# Editing a nanobody against a SpoU-type methyltransferase

The starting design was a nanobody (VHH) modelled against a tRNA/rRNA methyltransferase SpoU type domain-containing protein from Bacilli. The target sequence may cover only one domain.

Target: MTNHVVLYEPLMPANTGNIARTCAGTDTVLDLIEPLGFSLDDKHMKRAGLDYWDKVKINKHDSLEDFFSYIAS

Starting design: QVQLQESGGGLVQPGGSLRLSCAASGSIGSDDWVGWYRQAPGKQREPVAISLSEDRIWYAEPVKGRFTISRDNAQNKVYLQMNSLKPEDTAVYYCWLMRILLAGSSWGQGTQVTVSS

Predicted structure:
Amino acid sequence: MTNHVVLYEPLMPANTGNIARTCAGTDTVLDLIEPLGFSLDDKHMKRAGLDYWDKVKINKHDSLEDFFSYIAS
Amino acid sequence: QVQLQESGGGLVQPGGSLRLSCAASGSIGSDDWVGWYRQAPGKQREPVAISLSEDRIWYAEPVKGRFTISRDNAQNKVYLQMNSLKPEDTAVYYCWLMRILLAGSSWGQGTQVTVSS
Repeated sequence: MTNHVVLYEPLMPANTGNIARTCAGTDTVLDLIEPLGFSLDDKHMKRAGLDYWDKVKINKHDSLEDFFSYIAS
Repeated sequence: QVQLQESGGGLVQPGGSLRLSCAASGSIGSDDWVGWYRQAPGKQREPVAISLSEDRIWYAEPVKGRFTISRDNAQNKVYLQMNSLKPEDTAVYYCWLMRILLAGSSWGQGTQVTVSS
């Protein structure tokens, strides 16, 4: 069984990082839906204190509509 | 696991109206996403109207201005008011619920809406 956490329009990297750390520790997939208030590149995430980012399973969706279509497929 | 049951589908003439209801077997949290998808014959299931919260609603472009979603969290119900119906609205309509944290989707069995003269 794979657990998911869904975040829509996450604007604060630190809050997203705390959730991501929990997802990595619990083998939980993180679904992120644009717009994001931050960049996902490694340097930006490390500067925001998110050292575990590369260990988190992440699905990024470009819009709500893309996410809704993904769920239906 | 929440069970969803739709009702209110039927046969209606173009320009007519229908109101779909969805009863959930468990609570609908204020931050849960609830709404409606539809599937026409030979097509993929598509999102129609999604309530992200009491104040945040998403509508697919073809239904904007004609359909209105509402939720009654106290009674665990979701509604879809469909006005100015067109033949292209003919489909099986599915109620959908997703828990945002530890997300899992629940689907109803579907209710048929047929718009025909």

Residues are numbered sequentially along each chain, not by an antibody scheme. The nanobody sat across a largely hydrophobic surface of strands and a neighbouring helix. Its CDR1 residue Trp33 lay among target Val6, Tyr8 and Ile33 on the strands and Leu64, Phe67 and Phe68 on the helix. Binder Tyr37 and Pro47 (framework) and Ile50, Leu52 and Trp58 (CDR2) gathered around target Phe68, while CDR3 reached toward the target's N-terminus.

All structures and effects on binding described here came from a prediction model, not from experiments.

## 1. W33A

Predicted binding was weaker than for the starting design. The binder's large indole ring had spanned the target's strands and helix, and with alanine the nanobody could not be placed reliably. A methyl group was probably too small to fill that hydrophobic space.

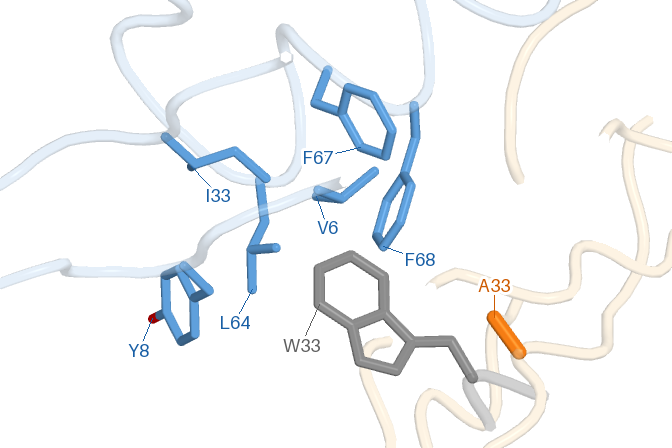
W33A, with the old side chain in gray, the new in orange, and target Val6, Tyr8, Ile33, Leu64, Phe67 and Phe68 in blue. These views use one predicted model apiece and draw its polar contacts as dashes; a bond that most other predictions lack is treated as absent in the text.

## 2. L102F

This edit had a positive predicted effect, and the mutant became the best design so far. In CDR3, leucine had rested against target Asn3, whereas phenylalanine only grazed Asn3 and His4. These light contacts did not explain the gain.

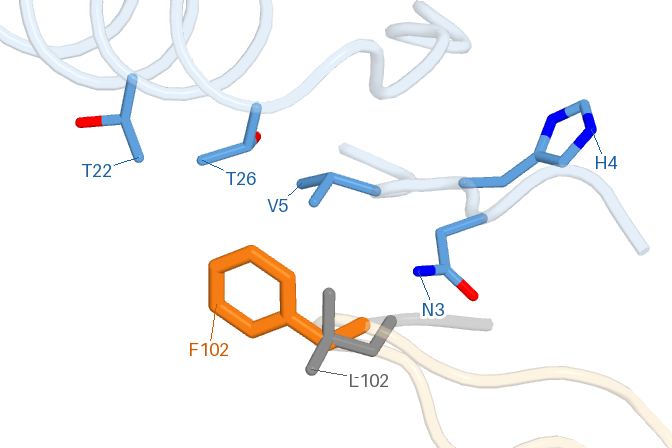
L102F beside target Asn3, His4, Val5, Thr22 and Thr26.

## 3. M98L + A103G

Together these CDR3 edits made predicted binding stronger, and both were carried forward. Binder Leu98 kept methionine's contact with target Phe67 but not with Val6. Binder Ala103 had no stable contact in the preceding design, while Gly103 made a backbone hydrogen bond to target His4.

Elsewhere, binder Phe102 settled against target Val5 and Thr22. Binder Trp58 gained a hydrogen bond to target Glu65 and left Leu64, and binder Leu52 left target Phe68. Glycine's flexibility may have helped the loop settle, but neither edit was tested alone.

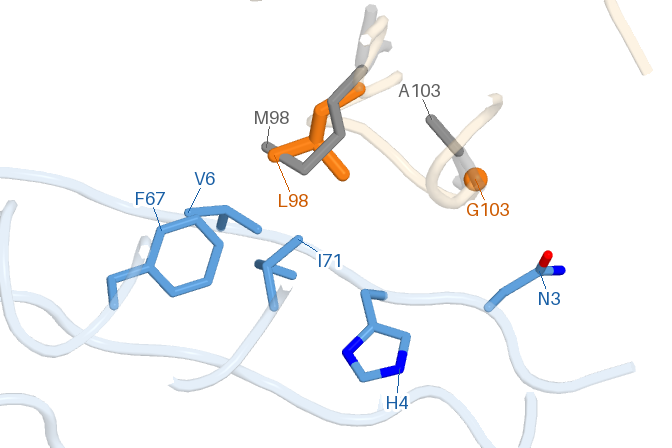
M98L + A103G with target Asn3, His4, Val6, Phe67 and Ile71.

## 4. R56I

The predicted effect was negative. In CDR2, Arg56 had leaned on target Tyr8 and formed a salt bridge with target Glu9. Isoleucine held neither contact, probably because it lacked both the reach and the charge.

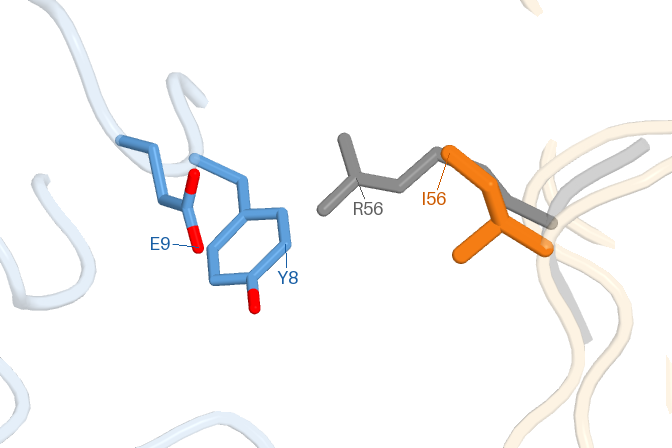
R56I near target Tyr8 and Glu9.

## 5. F102G

Removing this side chain gave weaker predicted binding. Glycine preserved the backbone hydrogen bond to target His4 but gave up the ring's contacts with target Val5, Thr22 and Thr28. Binder Gly103 also lost its bond to His4, suggesting that the ring had helped hold the adjacent backbone in place.

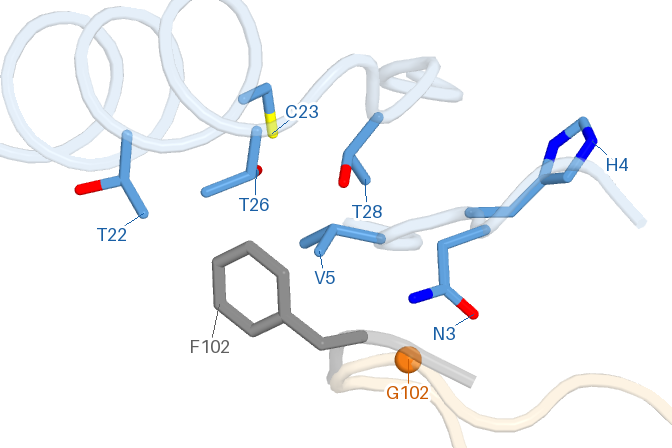
F102G among target residues including His4, Val5, Thr22 and Thr28.

## 6. F102I + G103S

Predicted binding was far weaker for this mutant. Both CDR3 positions lost their backbone hydrogen bonds to target His4: isoleucine only brushed that residue, and serine lay loosely along target Met1 to His4. Binder Ile100 also lost its backbone bond and packing with target Val6, and binder Trp58 traded its hydrogen bond to target Glu65 for contact with Leu64.

CDR3 appeared to have peeled away from the target strand, though either edit or both could have caused this.

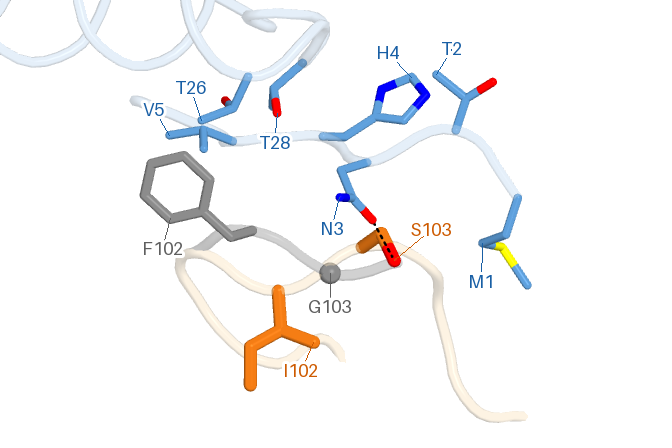
F102I + G103S with target Met1 to Val5, Thr26 and Thr28.

## 7. W33Y

The smaller aromatic residue had a negative predicted effect. Binder Tyr33 still met Phe67 and Phe68 on the target helix, but no longer reached target Val6, Tyr8, Ile33 or Leu64. Binder Trp58 again exchanged its bond to target Glu65 for contact with Leu64. Taken with W33A, this suggested that the site needed the full breadth of tryptophan.

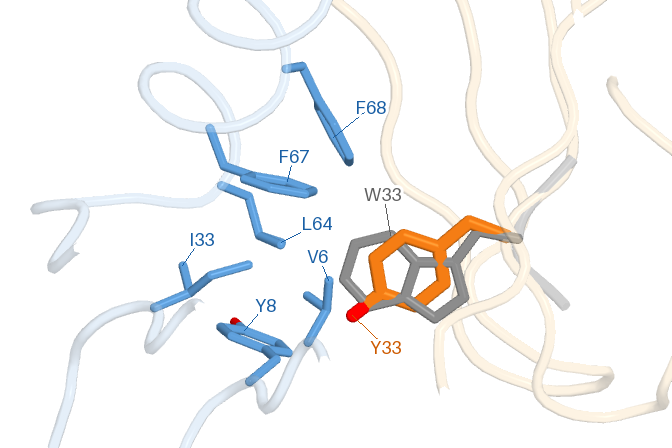
W33Y among target Val6, Tyr8, Ile33, Leu64, Phe67 and Phe68.

## 8. I50G + L101I

The predicted effect was strongly negative, and no reliable binding arrangement emerged. Ile50 in CDR2 had pressed against target Phe68, while Leu101 in CDR3 had only skimmed target His4 and Val5. Loss of hydrophobic cover over Phe68 was a plausible cause, but the two edits were not separated.

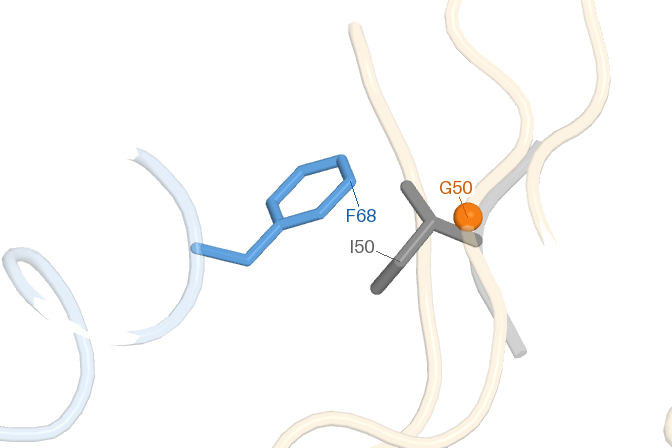
The I50G edit beside target Phe68.

## 9. R56V

With valine here, predicted binding was weaker. Binder Arg56's contact with target Tyr8 and its salt bridge to Glu9 disappeared, with nothing stable in their place. As with R56I, a short, branched, uncharged side chain seemed poorly suited to this partly acidic spot.

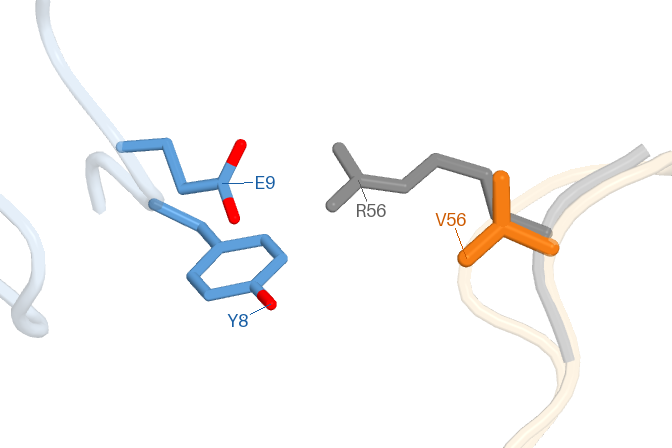
R56V near target Tyr8 and Glu9.

## 10. G103R

Predicted binding was essentially unchanged, so glycine stayed. Arginine replaced the backbone bond to target His4 with packing against target Met1 and Asn3 and a hydrogen bond to Asn3. Binder Arg56 gained a hydrogen bond to the backbone of target Tyr8, and binder Trp58 and Leu98 reached target Leu64 and Ile71, respectively.

In return, binder Ile100 lost its packing with target Val6, and binder Phe102 left target Thr22 and Thr28. The gains and losses apparently cancelled.

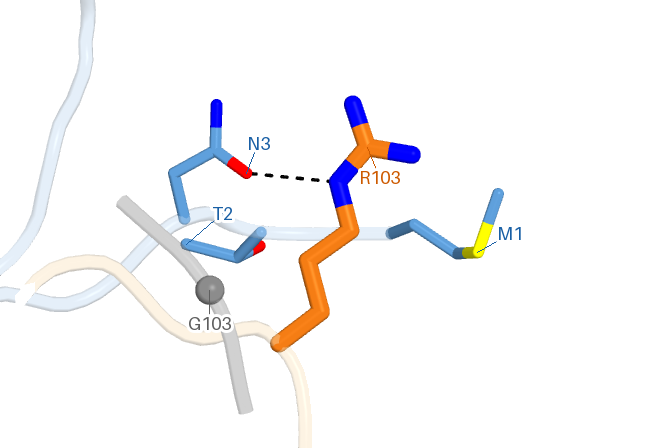
G103R with target Met1, Thr2 and Asn3, the old binder overlaid on the new pose.

## 11. W58Y + F102I

This pair left predicted binding much weaker. In CDR2, Tyr58 stayed against target Glu65 and Phe68 but lacked tryptophan's hydrogen bond to Glu65. Binder Ile102 kept only a glancing contact with target Val5, and both it and Gly103 lost their backbone bonds to target His4. Framework Trp107 shifted from target Ile71 to Ala72.

Both mutants containing F102I lost the His4 bonds, hinting that branching close to the backbone fitted badly there, although that edit was never isolated.

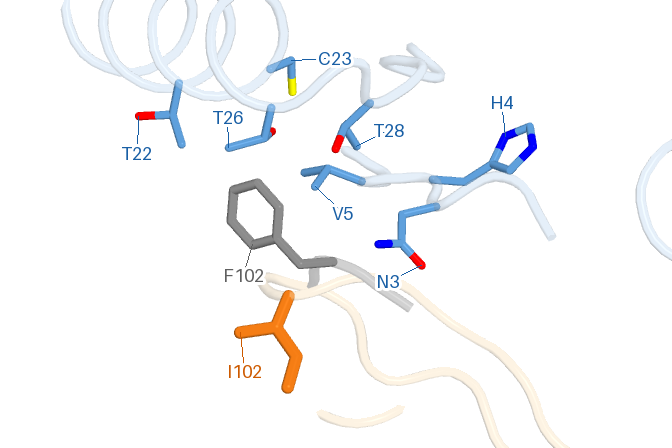
The F102I edit among target residues including His4, Val5, Thr22 and Thr28.

## 12. L98N

Asparagine had a large negative predicted effect. Binder Leu98 had lain against target Phe67, whereas Asn98 hardly touched the target, and only at Val6. Binder Ile100 lost its backbone bond and packing with target Val6, and binder Trp58 lost its bond to target Glu65, though binder Leu52 regained target Phe68. A polar amide was probably costly to bury on this nonpolar patch.

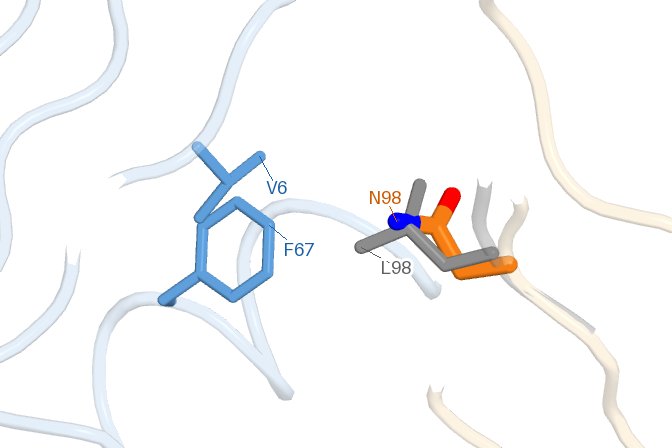
L98N beside target Val6 and Phe67.

## 13. I100W

Predicted binding became far weaker, and the nanobody's position was uncertain. In CDR3, Ile100 had both nestled against target Val6 and hydrogen-bonded to its backbone. Isoleucine favors an extended, strand-like backbone, and the bulkier tryptophan may have been unable to fit while preserving that pairing.

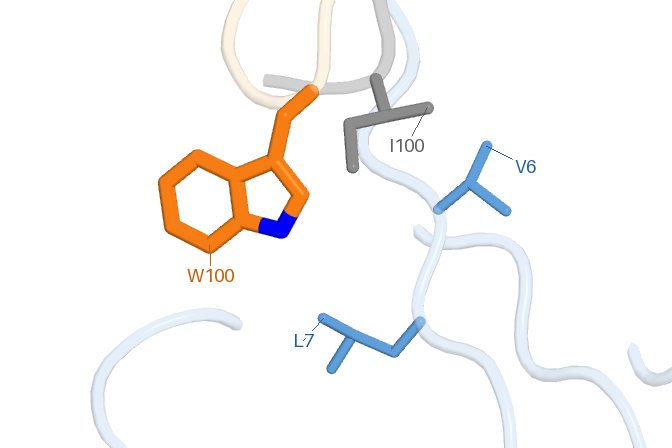
I100W beside target Val6 and Leu7.

## 14. L98Y + R99I

The combined predicted effect was strongly negative, leaving no dependable model of the complex. In CDR3, Leu98 had contacted target Phe67, and Arg99 had lightly touched target His4. Tyrosine may have been too large or too polar for leucine's place, but the loss of arginine could also have contributed.

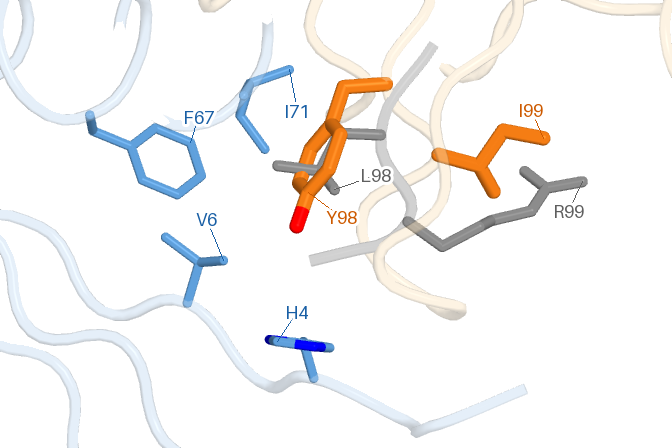
L98Y + R99I with target His4, Val6, Phe67 and Ile71.

## 15. L101W

Predicted binding was stronger, making this mutant the best design so far. Binder Leu101 had made only faint contact with target His4 and Val5. Tryptophan lay against Val5 and Leu7 on the target strand and extended to Ile19 on a helix. Its broad ring probably covered hydrophobic surface that leucine could not reach.

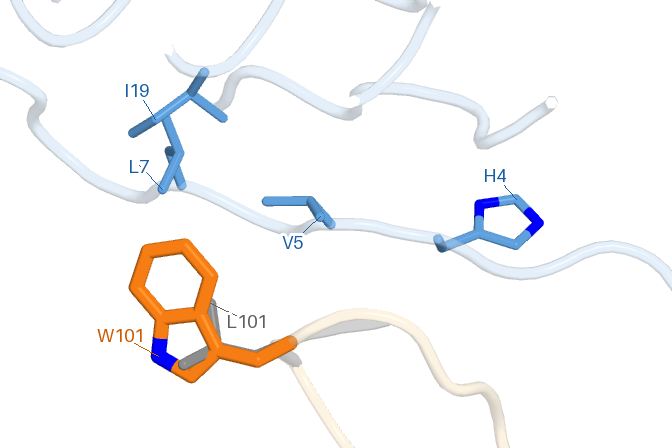
L101W with target His4, Val5, Leu7 and Ile19.

## 16. L52M

The predicted effect was about neutral, and leucine was retained. In CDR2, Leu52 had touched target Tyr8 and Leu64. Methionine kept only Leu64, which binder Trp58 now also contacted. The position seemed to tolerate another hydrophobic side chain of similar size.

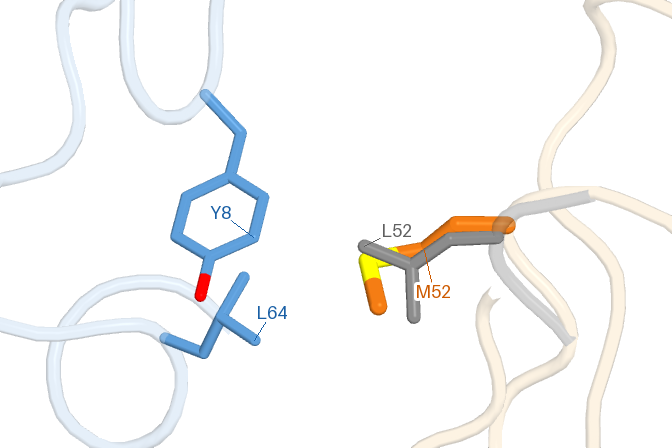
L52M beside target Tyr8 and Leu64.

## The final design

The best design overall carried M98L + L101W + L102F + A103G, all in CDR3. Its predicted binding was far stronger than that of the starting design, and its interface was modelled with moderate confidence.

Final design: QVQLQESGGGLVQPGGSLRLSCAASGSIGSDDWVGWYRQAPGKQREPVAISLSEDRIWYAEPVKGRFTISRDNAQNKVYLQMNSLKPEDTAVYYCWLLRIWFGGSSWGQGTQVTVSS

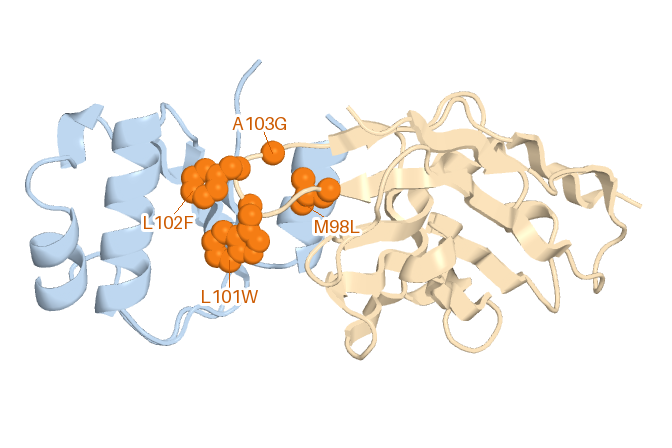
The whole final complex, with the target in pale blue, the binder in pale orange, and side chains that differ from the start as orange spheres.

## What this target wants from a binder

The predictions favored a tryptophan at binder position 33, bridging the target's strands and helix, with hydrophobic and aromatic residues such as binder Tyr37, Ile50 and Trp58 around target Phe68. At binder position 56 they preferred a long, positively charged arginine near target Tyr8 and Glu9, although the final model did not show the salt bridge.

They also favored a CDR3 whose backbone paired with target His4 and Val6. Along that loop, the preferred side chains were a medium-sized hydrophobic one at 98, isoleucine at 100, tryptophan at 101 and phenylalanine at 102. Binder position 103 accepted glycine or arginine, and 52 accepted leucine or methionine.

The predictions argued against shrinking binder Trp33, putting short hydrophobic residues at 56, a polar amide at 98 or a bulky ring at 100, and removing the ring at 102. Glycine at 50, tyrosine at 98 and isoleucine at 102 also looked unfavorable, but were seen only alongside other edits.